Tuning a nanobody against a bacterial acylphosphatase

Target, a bacterial acylphosphatase: MSRVKLRIRGRVQGVGFRHFARLEAEKYGLVGHTKNRIDGSVEIEVQGDKTSIQSFIGAMHIGPGYAEVGSVEITEIEENPYEKTFRVIF

Starting nanobody: QVQLQESGGGLVQPGGSLRLSCAASGSIFSNSIMGWYRQTPGNQRELVATIKNDGSKNYADSLKGRFTISRENAENTVYLQMNSLKPEDTAIYYCKYILIPSYLESAPYWGQGTQVTVSS

Backbone model:
């Protein structure tokens, strides 16, 4: 089990990105959260098995239909063993 | 570094077909996603289709049934077969290659695009 923080830059706000991220996280059995940042980026913390995280990162580079992802920065962070869901934070 | 070379665009009549191809070279990894995006005049770039190494595919809902993505892993090449073309398919089509060597590393690459024009 691992946890990563993603910082996603590009045309990624106002395009349904956080909803897309929640659906992908649920598909891969990942927990965590996603939120928009003031600088226009999307921040995601995602936790689960390394292969599932890798698949999720692939989906984040694609995004929903009108998103245009420029970069995905990845940082490994401390796990939270009590987290049970993936949430969108507004 | 990854270099992408698109080809197969051009002018075609409504109802016609084109096959786009995109060859990837350079620092190629087996764990990758290849795909196609397009930008129609006056609009934002949009997803067309993607394909993973294992052959699993994803299509934009509006394009299902007319376009087929395929991948030849031995040549690191992705194809887009476009059938029953309509004037609204006129766009610059861009290849995208996504390298994902681990859960801690990823890098996207874009081609320079190929023009598809559907006009009577």

The site centers on the target's helical stretch from K50 to I62, flanked by strands and a loop. The nanobody's CDR3 lies along it, with Y103 near one end and I98, S106 and P108 around target H61. Framework residues reach target R11 and E68. Numbering is sequential along each chain, not by an antibody scheme.

All structures and binding effects here come from computation, not experiment. Each mutant is built on the parent sequence, the best design so far, and substitutions always refer to the nanobody.

What do Y103W and E105T do?

Prediction: They are expected to hurt badly. Y103 packs against target S2, V4, K50, I53 and E76 and hydrogen-bonds to E76, while E105 only grazes target I74. The mutant has no reliable pose. Tryptophan may fit the tyrosine's niche poorly, though either substitution could be responsible.

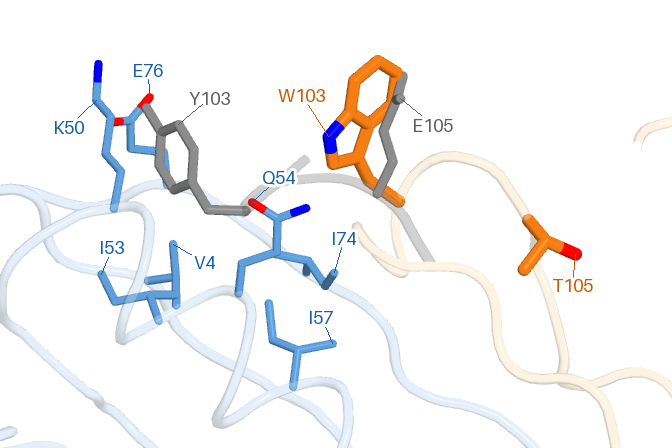
Y103W and E105T overlaid on the parent's pose near target V4, I53 and E76, with old side chains gray, new ones orange and target residues blue. Only one of the repeated predictions is pictured each time, with dashes for its possible hydrogen bonds; some don't hold up in repeat predictions, and the text doesn't count them.

How about N58R with I100L?

Prediction: The modelled interaction gets stronger. N58 in CDR2 has no stable contact, but the longer arginine reaches target F20 and hydrogen-bonds to the G63 backbone. L100 keeps the backbone hydrogen bond to target Q54 and the packing on G58, while trading packing on Q54 for hydrophobic I57. Either could help, and both join the parent sequence.

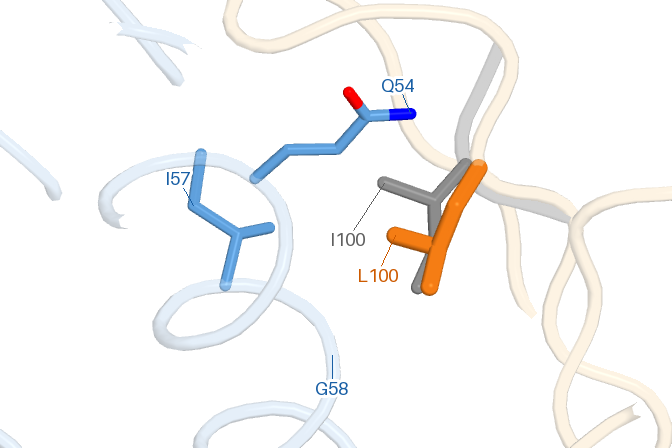
I100L beside target Q54, I57 and G58.

What happens with S102Y and S106I?

Prediction: Predicted affinity is far lower, and no convincing pose emerges. S102 only brushes target Q54, but S106 packs against and hydrogen-bonds to target H61. Isoleucine has no hydroxyl to make that bond, a plausible cost.

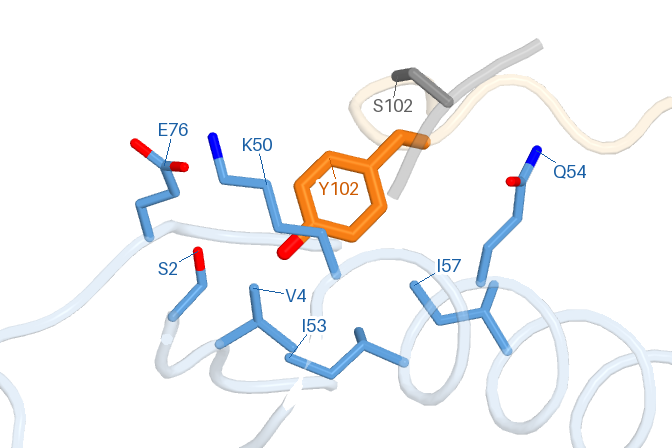
S102Y near target K50, I53 and Q54.

How do P101E and P108H fare?

Prediction: They underperform severely in silico. H108 keeps the proline's packing on target H61, adds V69 and G70, and hydrogen-bonds to H61 and the V69 backbone. But position 101 loses its faint touch on target Q54, and hydrogen bonds to target Y28, H61 and Q54 disappear elsewhere. The prolines may hold CDR3 in shape.

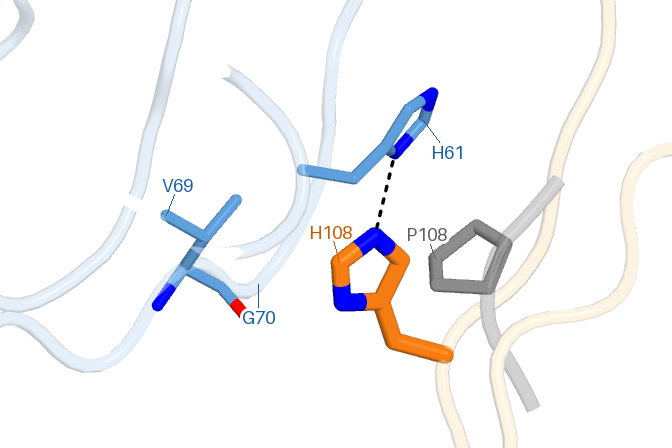
P108H with target H61, V69 and G70.

What about K96W and E105W?

Prediction: The modelled interaction gets much weaker, with no dependable pose. Lysine's hydrogen bond to the backbone of target H61 is removed, and position 105, which hardly meets the target, gains a large ring. Lost bonding or crowding could explain it.

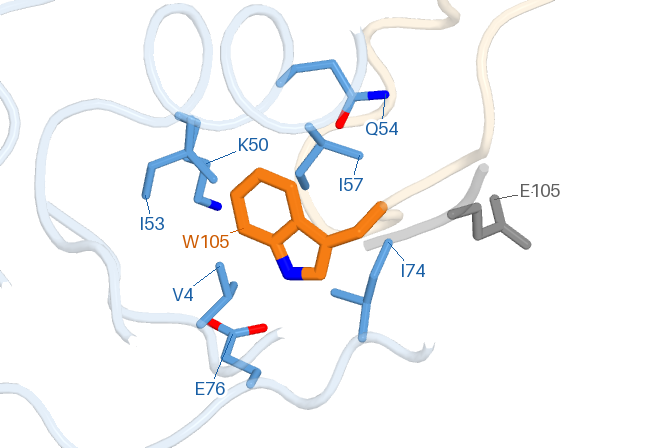
E105W near target I57, I74 and E76.

What comes of L104R and A107T?

Prediction: Expect these to hurt considerably. L104 rests on target E76, and A107 skims target H61. Arginine might seem a natural partner for glutamate, but the mutant has no trustworthy pose, leaving the cause unclear.

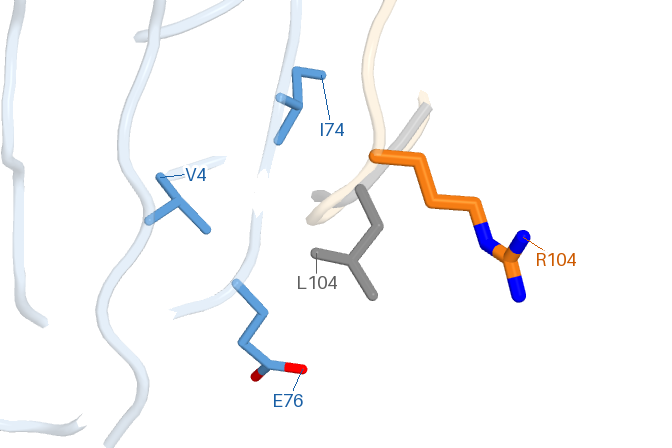
L104R overlaid on the parent's pose near target V4, I74 and E76.

How do R58I and Y103R compare?

Prediction: Predicted affinity drops steeply, and the pose becomes uncertain. Isoleucine cannot reproduce R58's hydrogen bond to target G63. Arginine at 103 could in principle pair with target E76, but lacks the ring that packs against target V4 and I53.

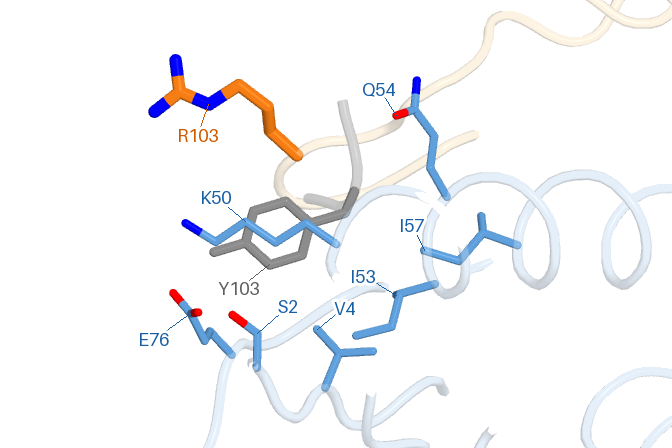
Y103R overlaid on the parent's pose near target V4, K50, I53 and E76.

What follows from P101T and A107P?

Prediction: This mutant greatly underperforms in silico and has no settled pose. The original residues make only glancing contact with target Q54 and H61, respectively. Since proline restricts the backbone, removing one and adding another may reshape CDR3.

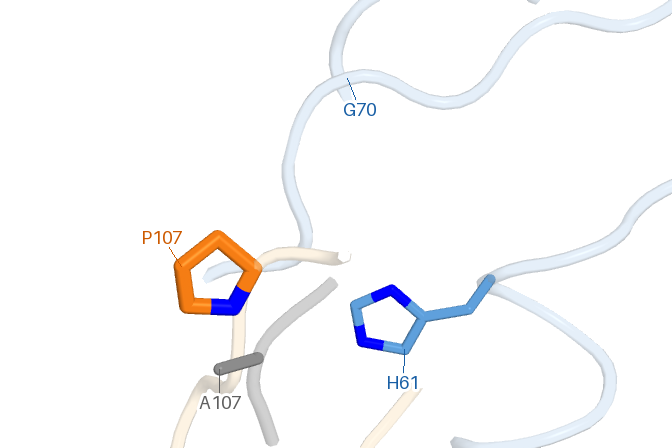
A107P overlaid on the parent's pose near target H61 and G70.

What is the effect of I98W with S106I?

Prediction: The modelled interaction weakens sharply, leaving no credible pose. I98 packs against target H61 and I62, where tryptophan may be too large. S106I again removes the hydroxyl that bonds to H61.

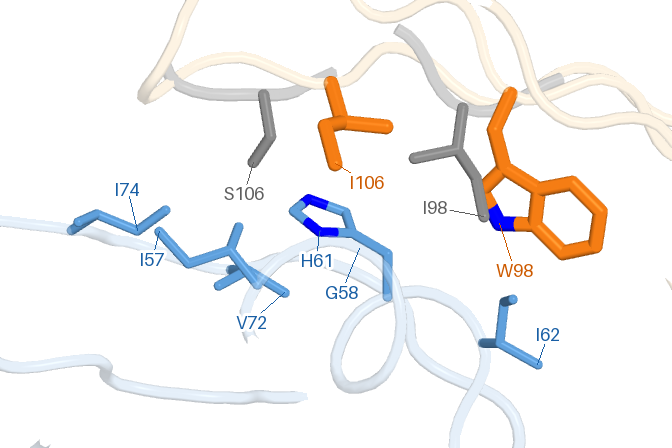
I98W and S106I around target I57, H61 and I62.

And S102D with L104M?

Prediction: Predicted affinity is much lower. Aspartate adds a charge where serine grazes target Q54, and methionine replaces the leucine lying on target E76. Without a reliable pose, the contacts cannot explain the loss.

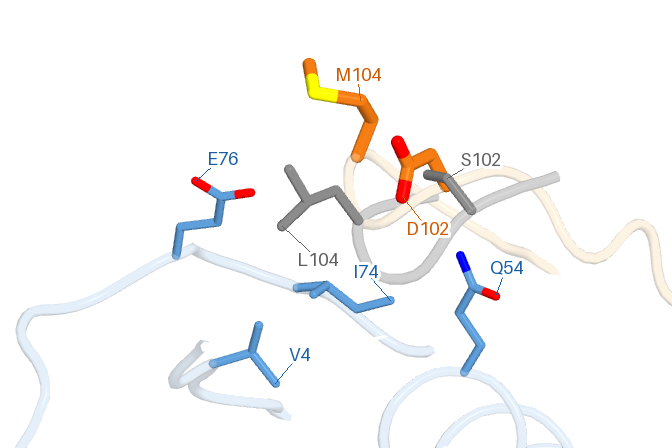
S102D and L104M near target Q54, I74 and E76.

What do Y103F and S106A change?

Prediction: They are expected to hurt a great deal. Each removes a hydroxyl. F103 still packs against target S2, K50 and I53, but loses V4, Q54 and the hydrogen bond to E76. A106 cannot bond to target H61 and scarcely reaches it. New bonds from nanobody N31 and S102 to target Q54 apparently do not compensate.

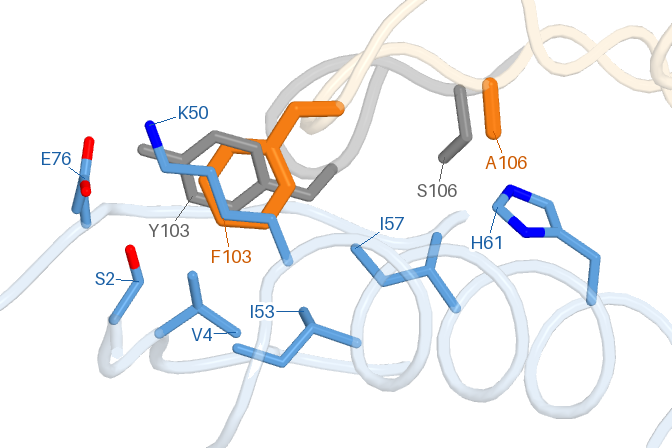
Y103F and S106A with target I53, H61 and E76.

Where do S102G and P108L lead?

Prediction: The modelled interaction gets weaker. G102 gains a backbone hydrogen bond to target Q54, and L108 still packs on target H61. However, nanobody L100 loses target I57, and Y103 trades its packing on target S2 and V4 for a hydrogen bond to S2. A more flexible loop may sit differently.

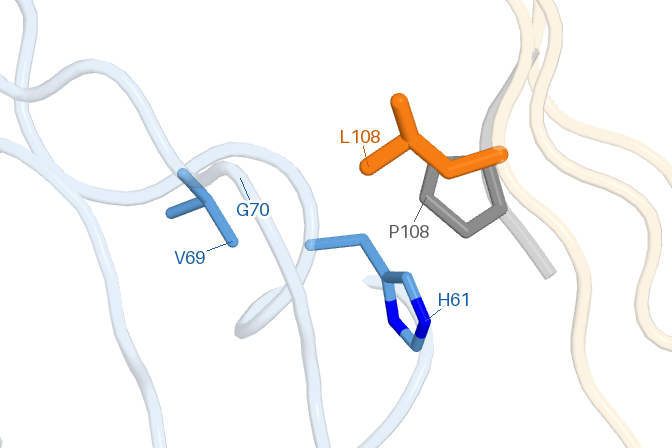
P108L beside target H61, V69 and G70.

How does L100V with S106A perform?

Prediction: It underperforms by a wide margin in silico. The shorter valine keeps the backbone bond to target Q54, but packs on Q54 instead of I57 and G58. A106 again gives up the bond to target H61. Both losses may matter.

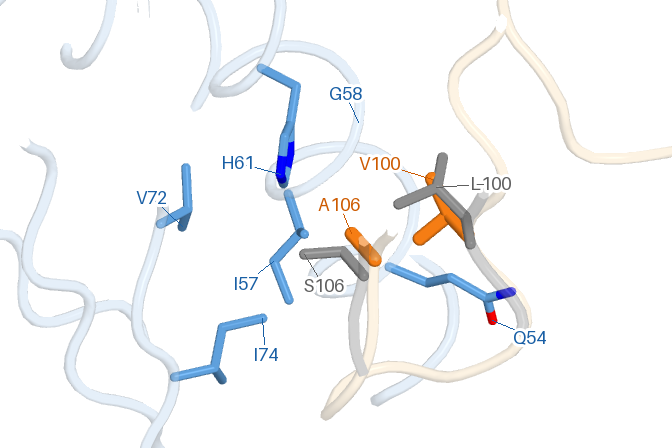
L100V and S106A near target Q54, I57, G58 and H61.

What about F29S and S32N in CDR1?

Prediction: Predicted affinity is higher. Neither position holds a lasting contact with the target before or after, so contacts do not explain the gain. Both substitutions enter the parent sequence.

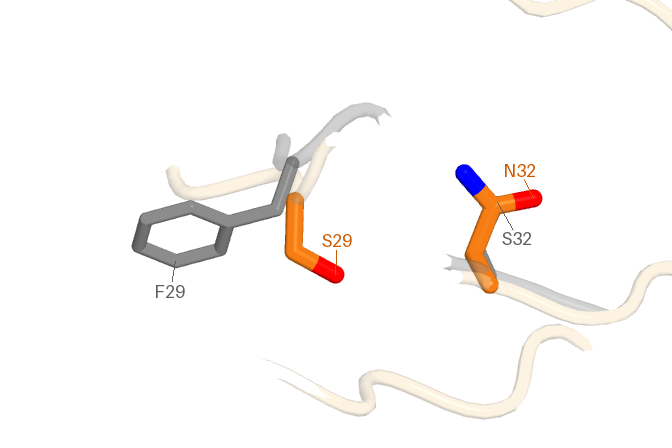
F29S and S32N, with no target residue close enough to show.

What results from K52R and S102N?

Prediction: The pair outperforms the parent sequence in silico and is carried forward. K52 in CDR2 hydrogen-bonds to target Y28 but lies near the similarly charged target K27. Arginine keeps that bond, packs on target S55 and bonds to its backbone, which may explain the gain despite some lost framework contacts. N102, like serine, only brushes target Q54, while nanobody N31 now packs against it.

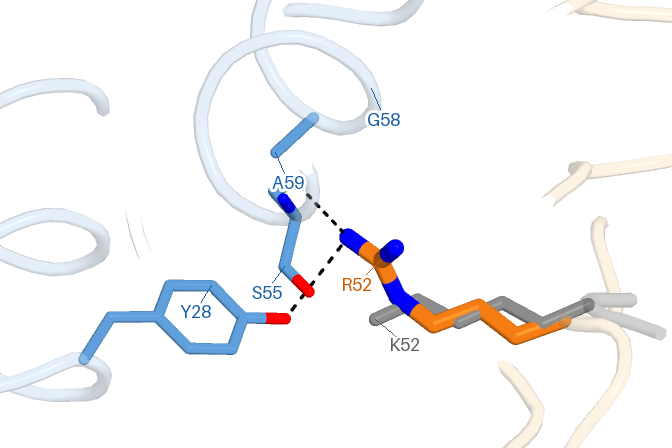
K52R with target Y28, S55, G58 and A59.

How do I98V and Y103R play out?

Prediction: The modelled interaction gets far weaker. V98 keeps target H61 but loses I62. R103 gives up the tyrosine's contacts, including E76, and merely grazes target I74. The pose shifts, restoring some framework contacts but breaking nanobody R52's bond to target Y28.

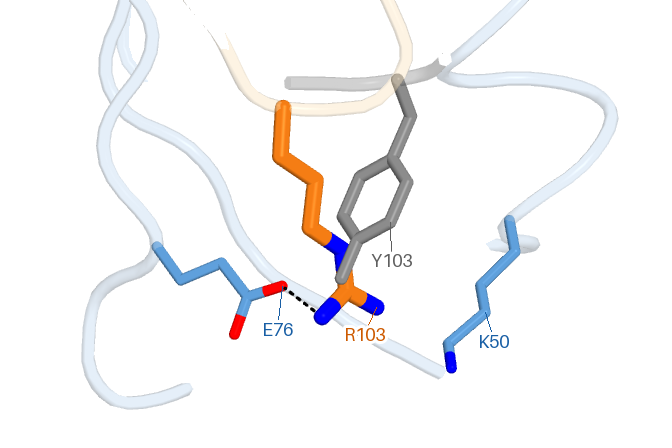
Y103R near target K50 and E76, with the parent overlaid on the new pose.

What happens with I98T and Y103M?

Prediction: They are expected to hurt substantially, and no firm pose is found. Threonine puts a smaller, polar side chain where isoleucine meets target H61 and I62. Methionine offers neither tyrosine's ring nor its hydroxyl for target E76.

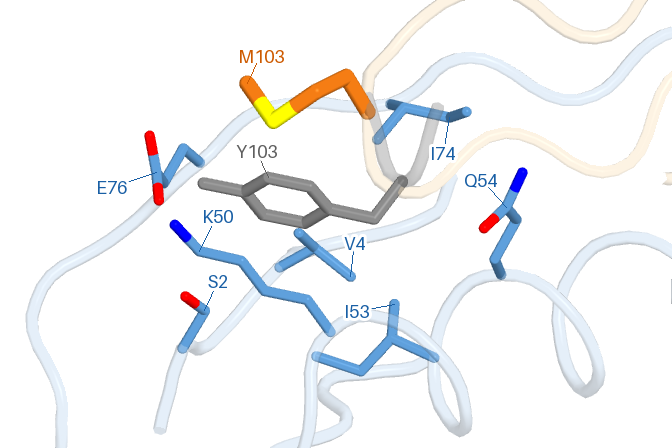
Y103M overlaid on the parent's pose near target V4, I53 and E76.

The best design carries F29S, S32N, K52R, N58R, I100L and S102N. It far outperforms the starting nanobody in silico, and its interface is modelled with confidence.

Best design: QVQLQESGGGLVQPGGSLRLSCAASGSISSNNIMGWYRQTPGNQRELVATIRNDGSKRYADSLKGRFTISRENAENTVYLQMNSLKPEDTAIYYCKYILLPNYLESAPYWGQGTQVTVSS

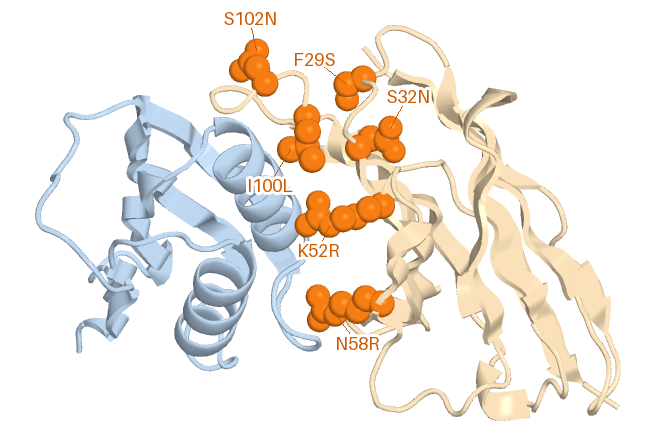
The whole complex, with the target pale blue, the nanobody pale orange and the substituted side chains as orange spheres.

So what does this target want? Substitutions always came in pairs, so each position's role is an inference. The predictions favor tyrosine at nanobody position 103, with its ring against target V4, K50 and I53 and its hydroxyl bonded to E76. They favor medium-sized aliphatic side chains along the helix, with L100 on target I57 and G58 and I98 on H61 and I62. Target H61 also takes hydrogen bonds from the nanobody's small, polar S106 and, through its backbone, from K96.

Outside CDR3, the models favor arginines at 52 and 58, long enough to bond to target Y28 and the backbones of S55 and G63. In the framework, Q44 bonds to target R11, R45 forms a salt bridge with target E68, and L47 packs on target I62.

The predictions argue against adding bulky aromatics to CDR3, shrinking I98 or L100, removing the hydroxyls at 103 and 106, and replacing L104 or the prolines at 101 and 108.